Editing an antibody against a LexA DNA-binding domain

An asparagine sits at the very end of the target, a LexA DNA-binding domain protein from Caldicellulosiruptor. It lies at the edge of a site made of helix and loop, near a patch of hydrophobic side chains. The binder was an antibody Fv, numbered here sequentially along each chain. All structures and binding effects below were computed, and none was measured.

Target: MLSERQMHILSFIKSFHEDKKYGPTIKEIADGTGYSTTTVRNELISLEKRGFITRERGKYRTIVIN

Starting design: VH: EVQLQQSGAELVKPGASVKLSCKASGYTFTNGQIHWVKQRPGRGLEWIGRIWIRLDYIKYNLKFKSKATLTVDKPSSTAYMQLSSLTSEDSAVYYCARASDDSPESMDYWGQGTTLTVSS VL: QAVVTQESALTTSPGETVTLTCRSSTGAVTTGNYANWVQEKPRHLFTGLIGGSNTRIPGVPARFSGSLIGNKAALTITGAQTEDEAIYFCALWINYQWVFGGGTKLTVL

A model of the two together, with the target as the first chain:
Amino acid sequence: MLSERQMHILSFIKSFHEDKKYGPTIKEIADGTGYSTTTVRNELISLEKRGFITRERGKYRTIVIN
Amino acid sequence: EVQLQQSGAELVKPGASVKLSCKASGYTFTNGQIHWVKQRPGRGLEWIGRIWIRLDYIKYNLKFKSKATLTVDKPSSTAYMQLSSLTSEDSAVYYCARASDDSPESMDYWGQGTTLTVSS
Amino acid sequence: QAVVTQESALTTSPGETVTLTCRSSTGAVTTGNYANWVQEKPRHLFTGLIGGSNTRIPGVPARFSGSLIGNKAALTITGAQTEDEAIYFCALWINYQWVFGGGTKLTVL
């Protein structure tokens, strides 16, 4: 089950990509959602493991909702 | 019991549009995705796209991006696919399939299919 | 333009173990391709069996298992039954799209 925090992060990523055509950084997600960068990082790990997002390790702006 | 009930067979003329439906029951409709798949004899299965209902987020196969439009009606738990500018190449059986938000990587339950025939 | 390739047909007998494979033209199949296996029976009866490479969908008989073997996704039926005669499709998540294989017709004699 997706938490409200996870849904908030996913909604931000969706909106960012629709606007910019590339993925947001962790800092941009944190700034846009109001969560700490540590919180965002941990939620992105969980979302990736569960198959909701894809990203390339060590590369900027690669987060994509699957 | 999860069920996806699709609308009945359609016989339409070239150049027309058609709107196919997929009514879901037995689960929380907004906690999932609806995928649409095309089957032609001898041509296997083609993924058309999906709508992730809770996010209102649609992805299309690029081949179908100008052909198909995916929508939902949340109160009736019904997903729709509109196909425009129909040609004989659109004659096929069309399926909807679910992926739940608990297992988004799995197309687990499928509808019975809707046969579309495009004929002059 | 990814192509997903499956055996066109396989024959087995009741009680035998049979393995169907699913190959990607873009490279080795990994967990990031979320391999799905779907069964088609007569009268367009489609049923999901496996998702995420190896996760059995609830209600699917335990004789069905999914795995990654070498560079391919695989569906193994351990102790095939006559009702397993069907067409089996795999689907791989490639370049942000689902791509289906051509299907394997499994005959159980």

Each step made one edit to the working design, the best version so far.

Step 1. Leu55Val shortened a heavy-chain CDR-H2 residue that lay against the target's Met7, Leu10 and Ser11 and hydrogen-bonded through its backbone to Lys14. The change sharply decreased predicted affinity and was dropped. No reliable bound arrangement emerged, but valine may be too short to cover this helix face.

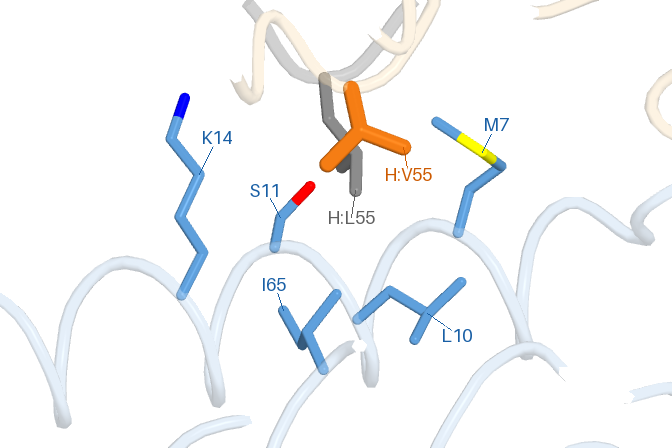
Heavy-chain Leu55Val, with the old side chain gray, the new one orange, and the target's Met7, Leu10, Ser11, Lys14 and Ile65 blue. The close-ups each come from a single predicted structure, whose polar contacts are dashed; the description keeps to bonds found in a majority of the models.

Step 2. Asp101Leu replaced a heavy-chain CDR-H3 residue that only grazed the target's Leu2, Arg50 and Phe52. Relative to the working design, this made a poorer predicted binder, and aspartate stayed. The complex could not be modelled with confidence, leaving the cause unclear.

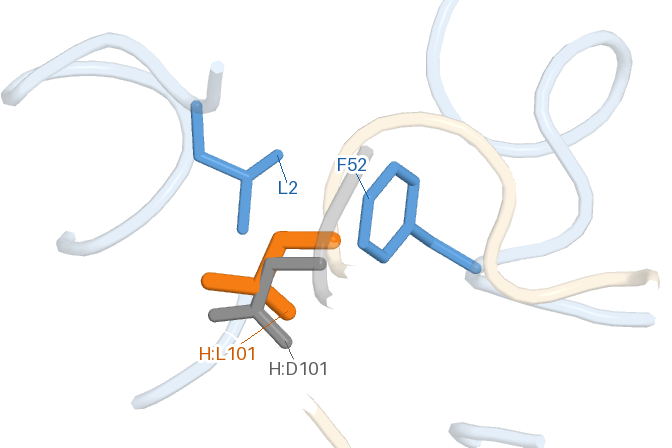
Heavy-chain Asp101Leu beside the target's Leu2 and Phe52.

Step 3. Tyr57Phe removed the hydroxyl from a heavy-chain CDR-H2 ring resting on the target's Lys14 and Ile65. No net effect on predicted binding followed, so tyrosine remained. Phenylalanine touched the same residues, suggesting that the ring mattered more than its hydroxyl.

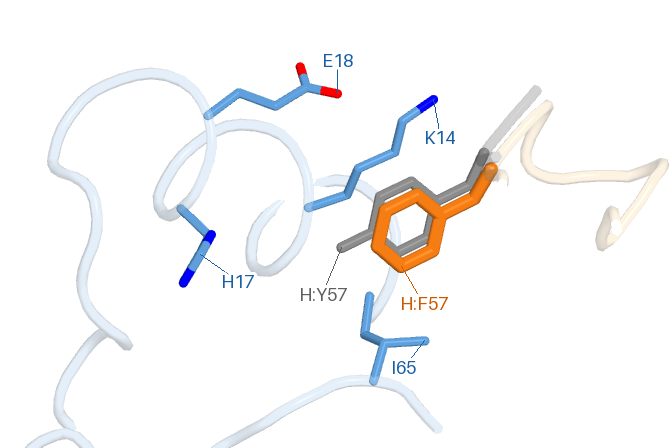
Heavy-chain Tyr57Phe with the target's Lys14, His17, Glu18 and Ile65.

Step 4. Glu105Thr altered a heavy-chain CDR-H3 residue that brushed the target's Arg50. Once it was made, the predicted interaction was greatly strengthened, and the edit joined the working design. Threonine settled against the target's Gly51, while light-chain Tyr96 lost contact with the target's Thr54. A short, neutral side chain may fit this loop better than a long acid that is costly to bury.

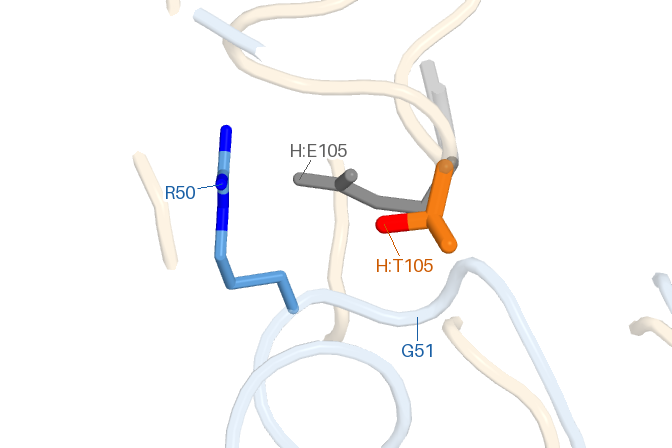
Heavy-chain Glu105Thr near the target's Arg50 and Gly51.

Step 5. Trp93Gln replaced a light-chain CDR-L3 residue that by now both leaned on and hydrogen-bonded to the target's Asn66. The change increased predicted affinity and was carried forward. Glutamine kept the hydrogen bond without the packing. In the heavy chain, Asp101 gained contact with the target's Phe52, and Pro104 with its Arg50 and Gly51. Heavy-chain Lys59, Asp101 and Asp102 lost contacts with the target's Asn66, Leu2 and Met1, respectively. Removing bulk perhaps let CDR-H3 reseat.

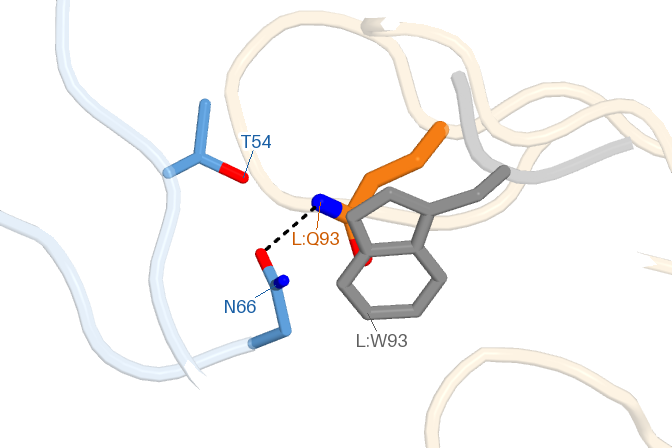
Heavy-chain and light-chain interface edit Trp93Gln, on the light chain, with the target's Thr54 and Asn66.

Step 6. Trp52Phe shrank a heavy-chain CDR-H2 ring nestled among the target's Leu2, Leu10, Phe52 and Ile65. This made a better predicted binder and was kept. The new ring gave up Leu10 but held the others. Heavy-chain Gln33, Arg50 and Arg54 gained hydrogen bonds to the target backbone at Asn66, Ile65 and Leu2, respectively. The smaller ring probably let these polar neighbors approach more closely.

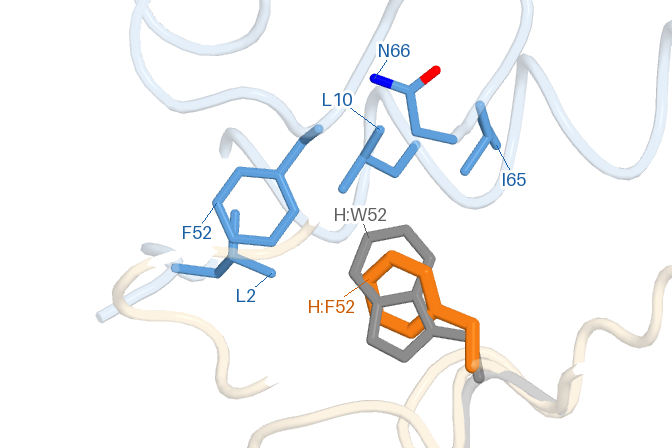
Heavy-chain Trp52Phe among the target's Leu2, Leu10, Phe52, Ile65 and Asn66.

Step 7. Arg54Trp changed a heavy-chain CDR-H2 residue that bonded to the target's Leu2 backbone and lay along Met7. Predicted binding showed no net change, and arginine stayed. Tryptophan covered Leu2, Met7 and Leu10 without the hydrogen bond. Heavy-chain Phe52 and Leu55 lost the target's Leu2 and Met7, respectively, though other contacts formed nearby. The gains and losses seemed to cancel.

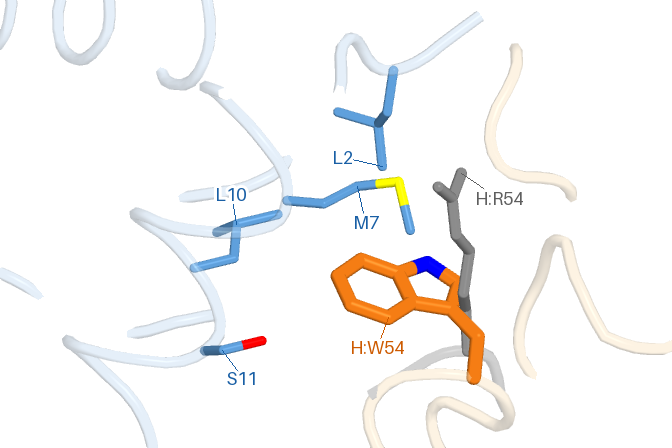
Heavy-chain Arg54Trp with the target's Leu2, Met7, Leu10 and Ser11.

Step 8. Asp56Leu removed a charge from a heavy-chain CDR-H2 residue whose backbone bonded to the target's Lys14. The predicted interaction was preserved, and the edit was not adopted. Leucine made the same bond, which needs no particular side chain. Heavy-chain Arg54 lost its bond to the target's Leu2 at no evident cost.

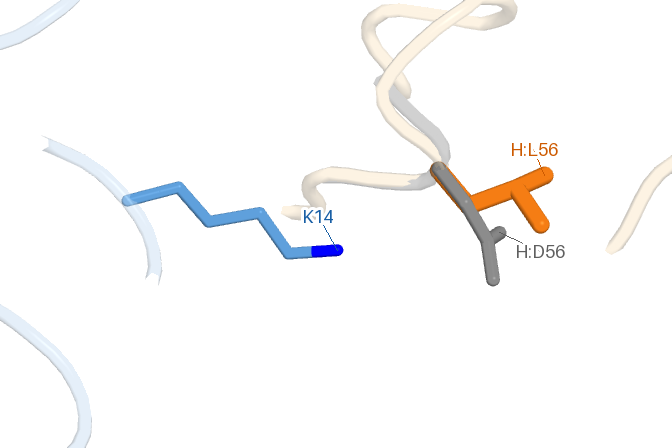
Heavy-chain Asp56Leu beside the target's Lys14.

Step 9. Leu55Ile moved the branch point of heavy-chain Leu55, which now touched the target's Ile65 as well as Met7, Leu10 and Ser11. The change decreased predicted affinity and was discarded. Isoleucine kept Leu10, Ile65 and the backbone bond to Lys14, but missed Met7 and Ser11. Since the two side chains are isomers, shape was the likely problem.

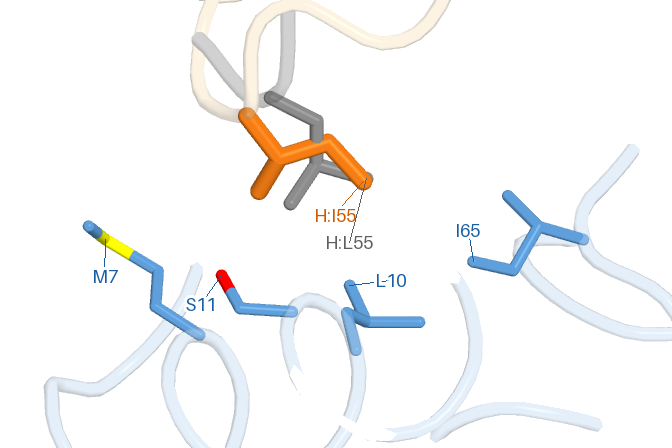
Heavy-chain Leu55Ile with the target's Met7, Leu10, Ser11 and Ile65.

Step 10. Leu55Phe put a ring in place of the same heavy-chain leucine, between the target's helix and Ile65. It made a poorer predicted binder, so leucine remained. Phenylalanine kept the helix contacts but lost Ile65. Heavy-chain Phe52 and Arg54 parted from the target's Leu2, and heavy-chain Asp56 from its Lys14. The extra bulk may have displaced the loop.

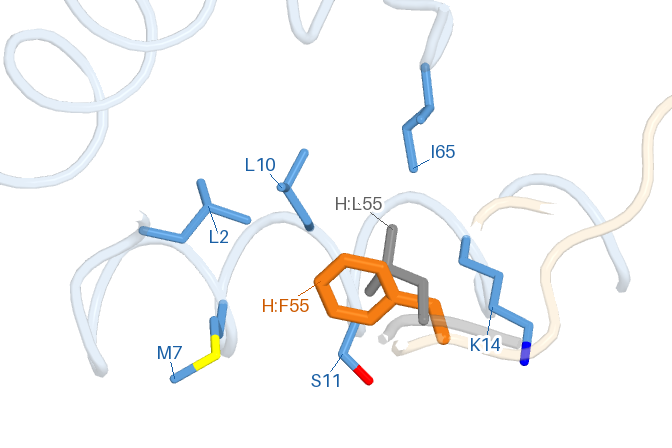
Heavy-chain Leu55Phe among the target's Leu2, Met7, Leu10, Ser11, Lys14 and Ile65.

Step 11. Arg50Lys altered a heavy-chain CDR-H2 residue that hydrogen-bonded to the target backbone at Ile65 and Asn66. Predicted binding was impaired, and arginine was retained. Lysine reached only Asn66, and heavy-chain Lys59 also lost its bond to Ile65. Charge alone apparently could not replace arginine's broad guanidinium group, which can bridge neighboring backbone oxygens.

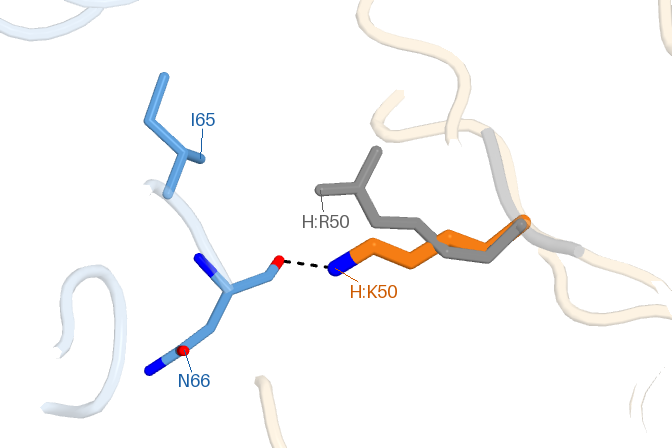
Heavy-chain Arg50Lys with the target's Ile65 and Asn66.

Step 12. Arg50Met exchanged that heavy-chain link to the target's Ile65 and Asn66 for a nonpolar side chain. The predicted interaction was severely undermined, and the edit was rejected. The binder shifted, leaving methionine only skimming the target's Met7. Heavy-chain Gln33, Phe52 and Lys59 all lost contacts with the end of the target chain, suggesting that arginine's hydrogen bonds had helped position the whole antibody.

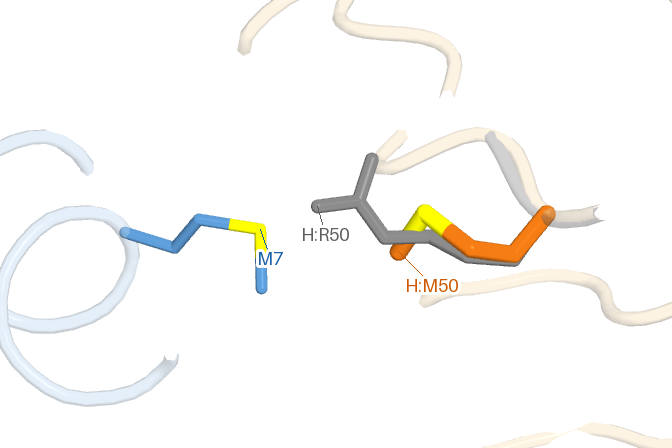
Heavy-chain Arg50Met and the target's Met7, with the old binder laid onto the new pose.

Step 13. Asp56Trp placed a large ring on the heavy-chain residue whose backbone met the target's Lys14. The change left predicted affinity essentially unaltered and was not kept. The backbone bond survived and the ring added no contacts, so this side chain seemed to contribute little.

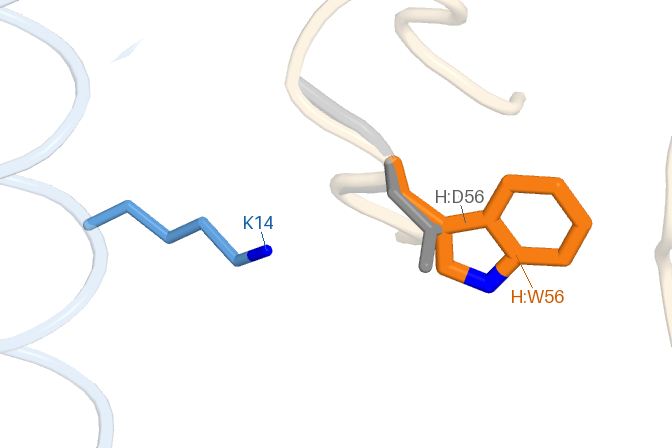
Heavy-chain Asp56Trp beside the target's Lys14.

Step 14. Leu55Val returned, now in the updated heavy chain, where leucine spanned the target's Met7, Leu10, Ser11 and Ile65. It made a far poorer predicted binder and was dropped again. Valine touched Met7, Leu10 and Lys14 and kept the backbone bond, but missed Ser11 and Ile65. Heavy-chain Phe52 picked up the target's Leu10, which apparently could not compensate for valine's short reach.

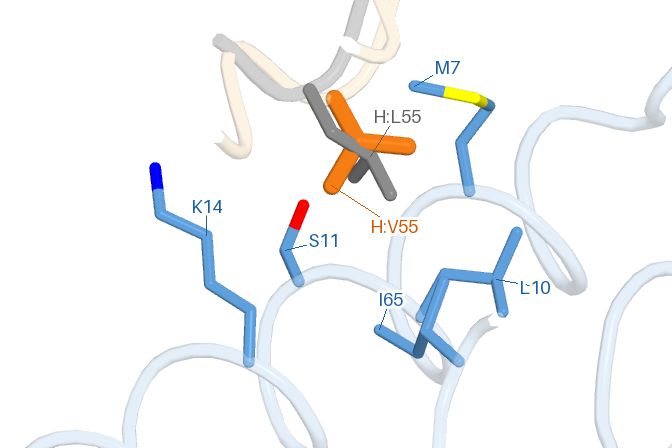
Heavy-chain Leu55Val with the target's Met7, Leu10, Ser11, Lys14 and Ile65.

Step 15. Asn31Tyr enlarged a heavy-chain CDR-H1 residue in glancing contact with the target's Met1. No net effect on predicted binding followed, and asparagine stayed. Tyrosine rested on Met1, while heavy-chain Arg54 lost its bond to the target's Leu2. Covering a possibly mobile chain end may be worth little.

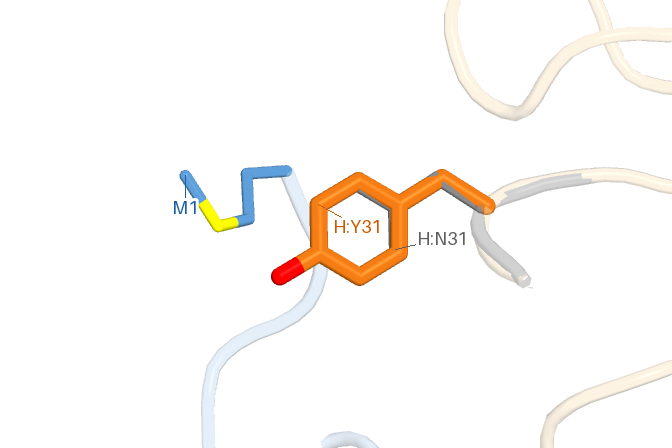
Heavy-chain Asn31Tyr next to the target's Met1.

Step 16. Asn31Phe offered a plain ring at the same heavy-chain position, just within reach of the target's Met1. The predicted interaction stayed as in the working design, which went forward unchanged. Phenylalanine also lay against Met1, with no contacts lost elsewhere, again suggesting that this packing added little.

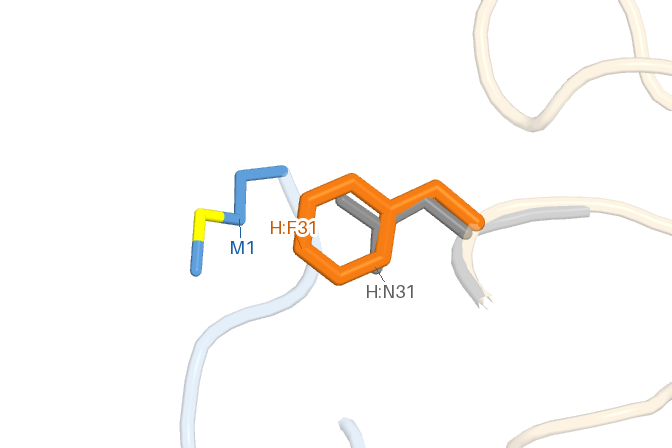
Heavy-chain Asn31Phe next to the target's Met1.

Step 17. Tyr57Arg swapped the heavy-chain ring on the target's Lys14 and Ile65 for a flexible, positive side chain. The change greatly decreased predicted affinity and was discarded. No trustworthy pose was found, but losing the ring and placing a like charge beside Lys14 could both have hurt.

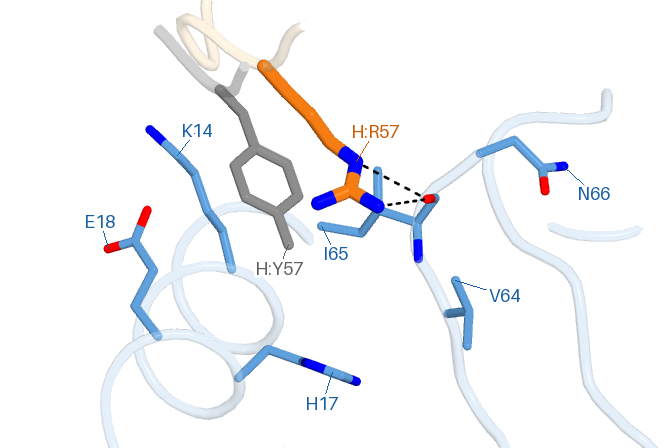
Heavy-chain Tyr57Arg with the target's Lys14, His17, Glu18, Val64, Ile65 and Asn66.

The best design came from step 6 and combined heavy-chain Glu105Thr and Trp52Phe with light-chain Trp93Gln. It was predicted to bind far better than the start, through a confidently modelled interface.

Final design: VH: EVQLQQSGAELVKPGASVKLSCKASGYTFTNGQIHWVKQRPGRGLEWIGRIFIRLDYIKYNLKFKSKATLTVDKPSSTAYMQLSSLTSEDSAVYYCARASDDSPTSMDYWGQGTTLTVSS VL: QAVVTQESALTTSPGETVTLTCRSSTGAVTTGNYANWVQEKPRHLFTGLIGGSNTRIPGVPARFSGSLIGNKAALTITGAQTEDEAIYFCALQINYQWVFGGGTKLTVL

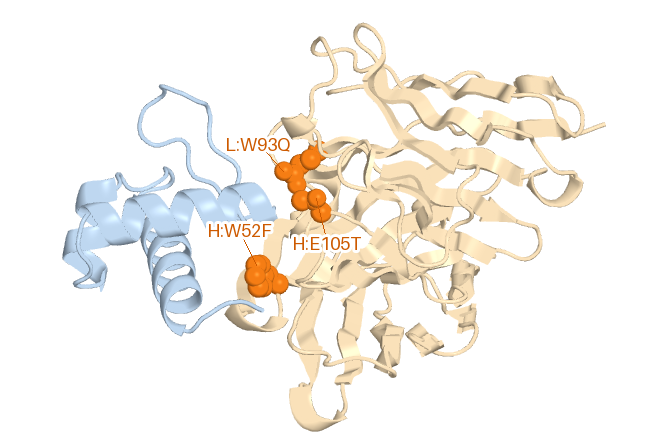
The final complex, with the target pale blue, the binder pale orange, and side chains that differ from the start as orange spheres.

For this target, the predictions favored a closely fitted hydrophobic core in the heavy chain. Position 55 wanted leucine across the target's Met7, Leu10, Ser11 and Ile65. Position 52 preferred phenylalanine to tryptophan against the target's Leu2, Phe52 and Ile65, and position 57 wanted an aromatic ring on its Lys14 and Ile65.

The end of the target chain called for hydrogen bonds, notably from heavy-chain Arg50, supported by heavy-chain Gln33 and Lys59 and light-chain Tyr34 and Gln93. Small, neutral threonine suited heavy-chain position 105, which finally lay against the target's Asn66.

In the heavy chain, the predictions argued against valine, isoleucine or phenylalanine at 55, lysine or methionine at 50, arginine at 57 and leucine at 101. Larger hydrophobic side chains at 31, 54 and 56 were tolerated but brought no predicted gain.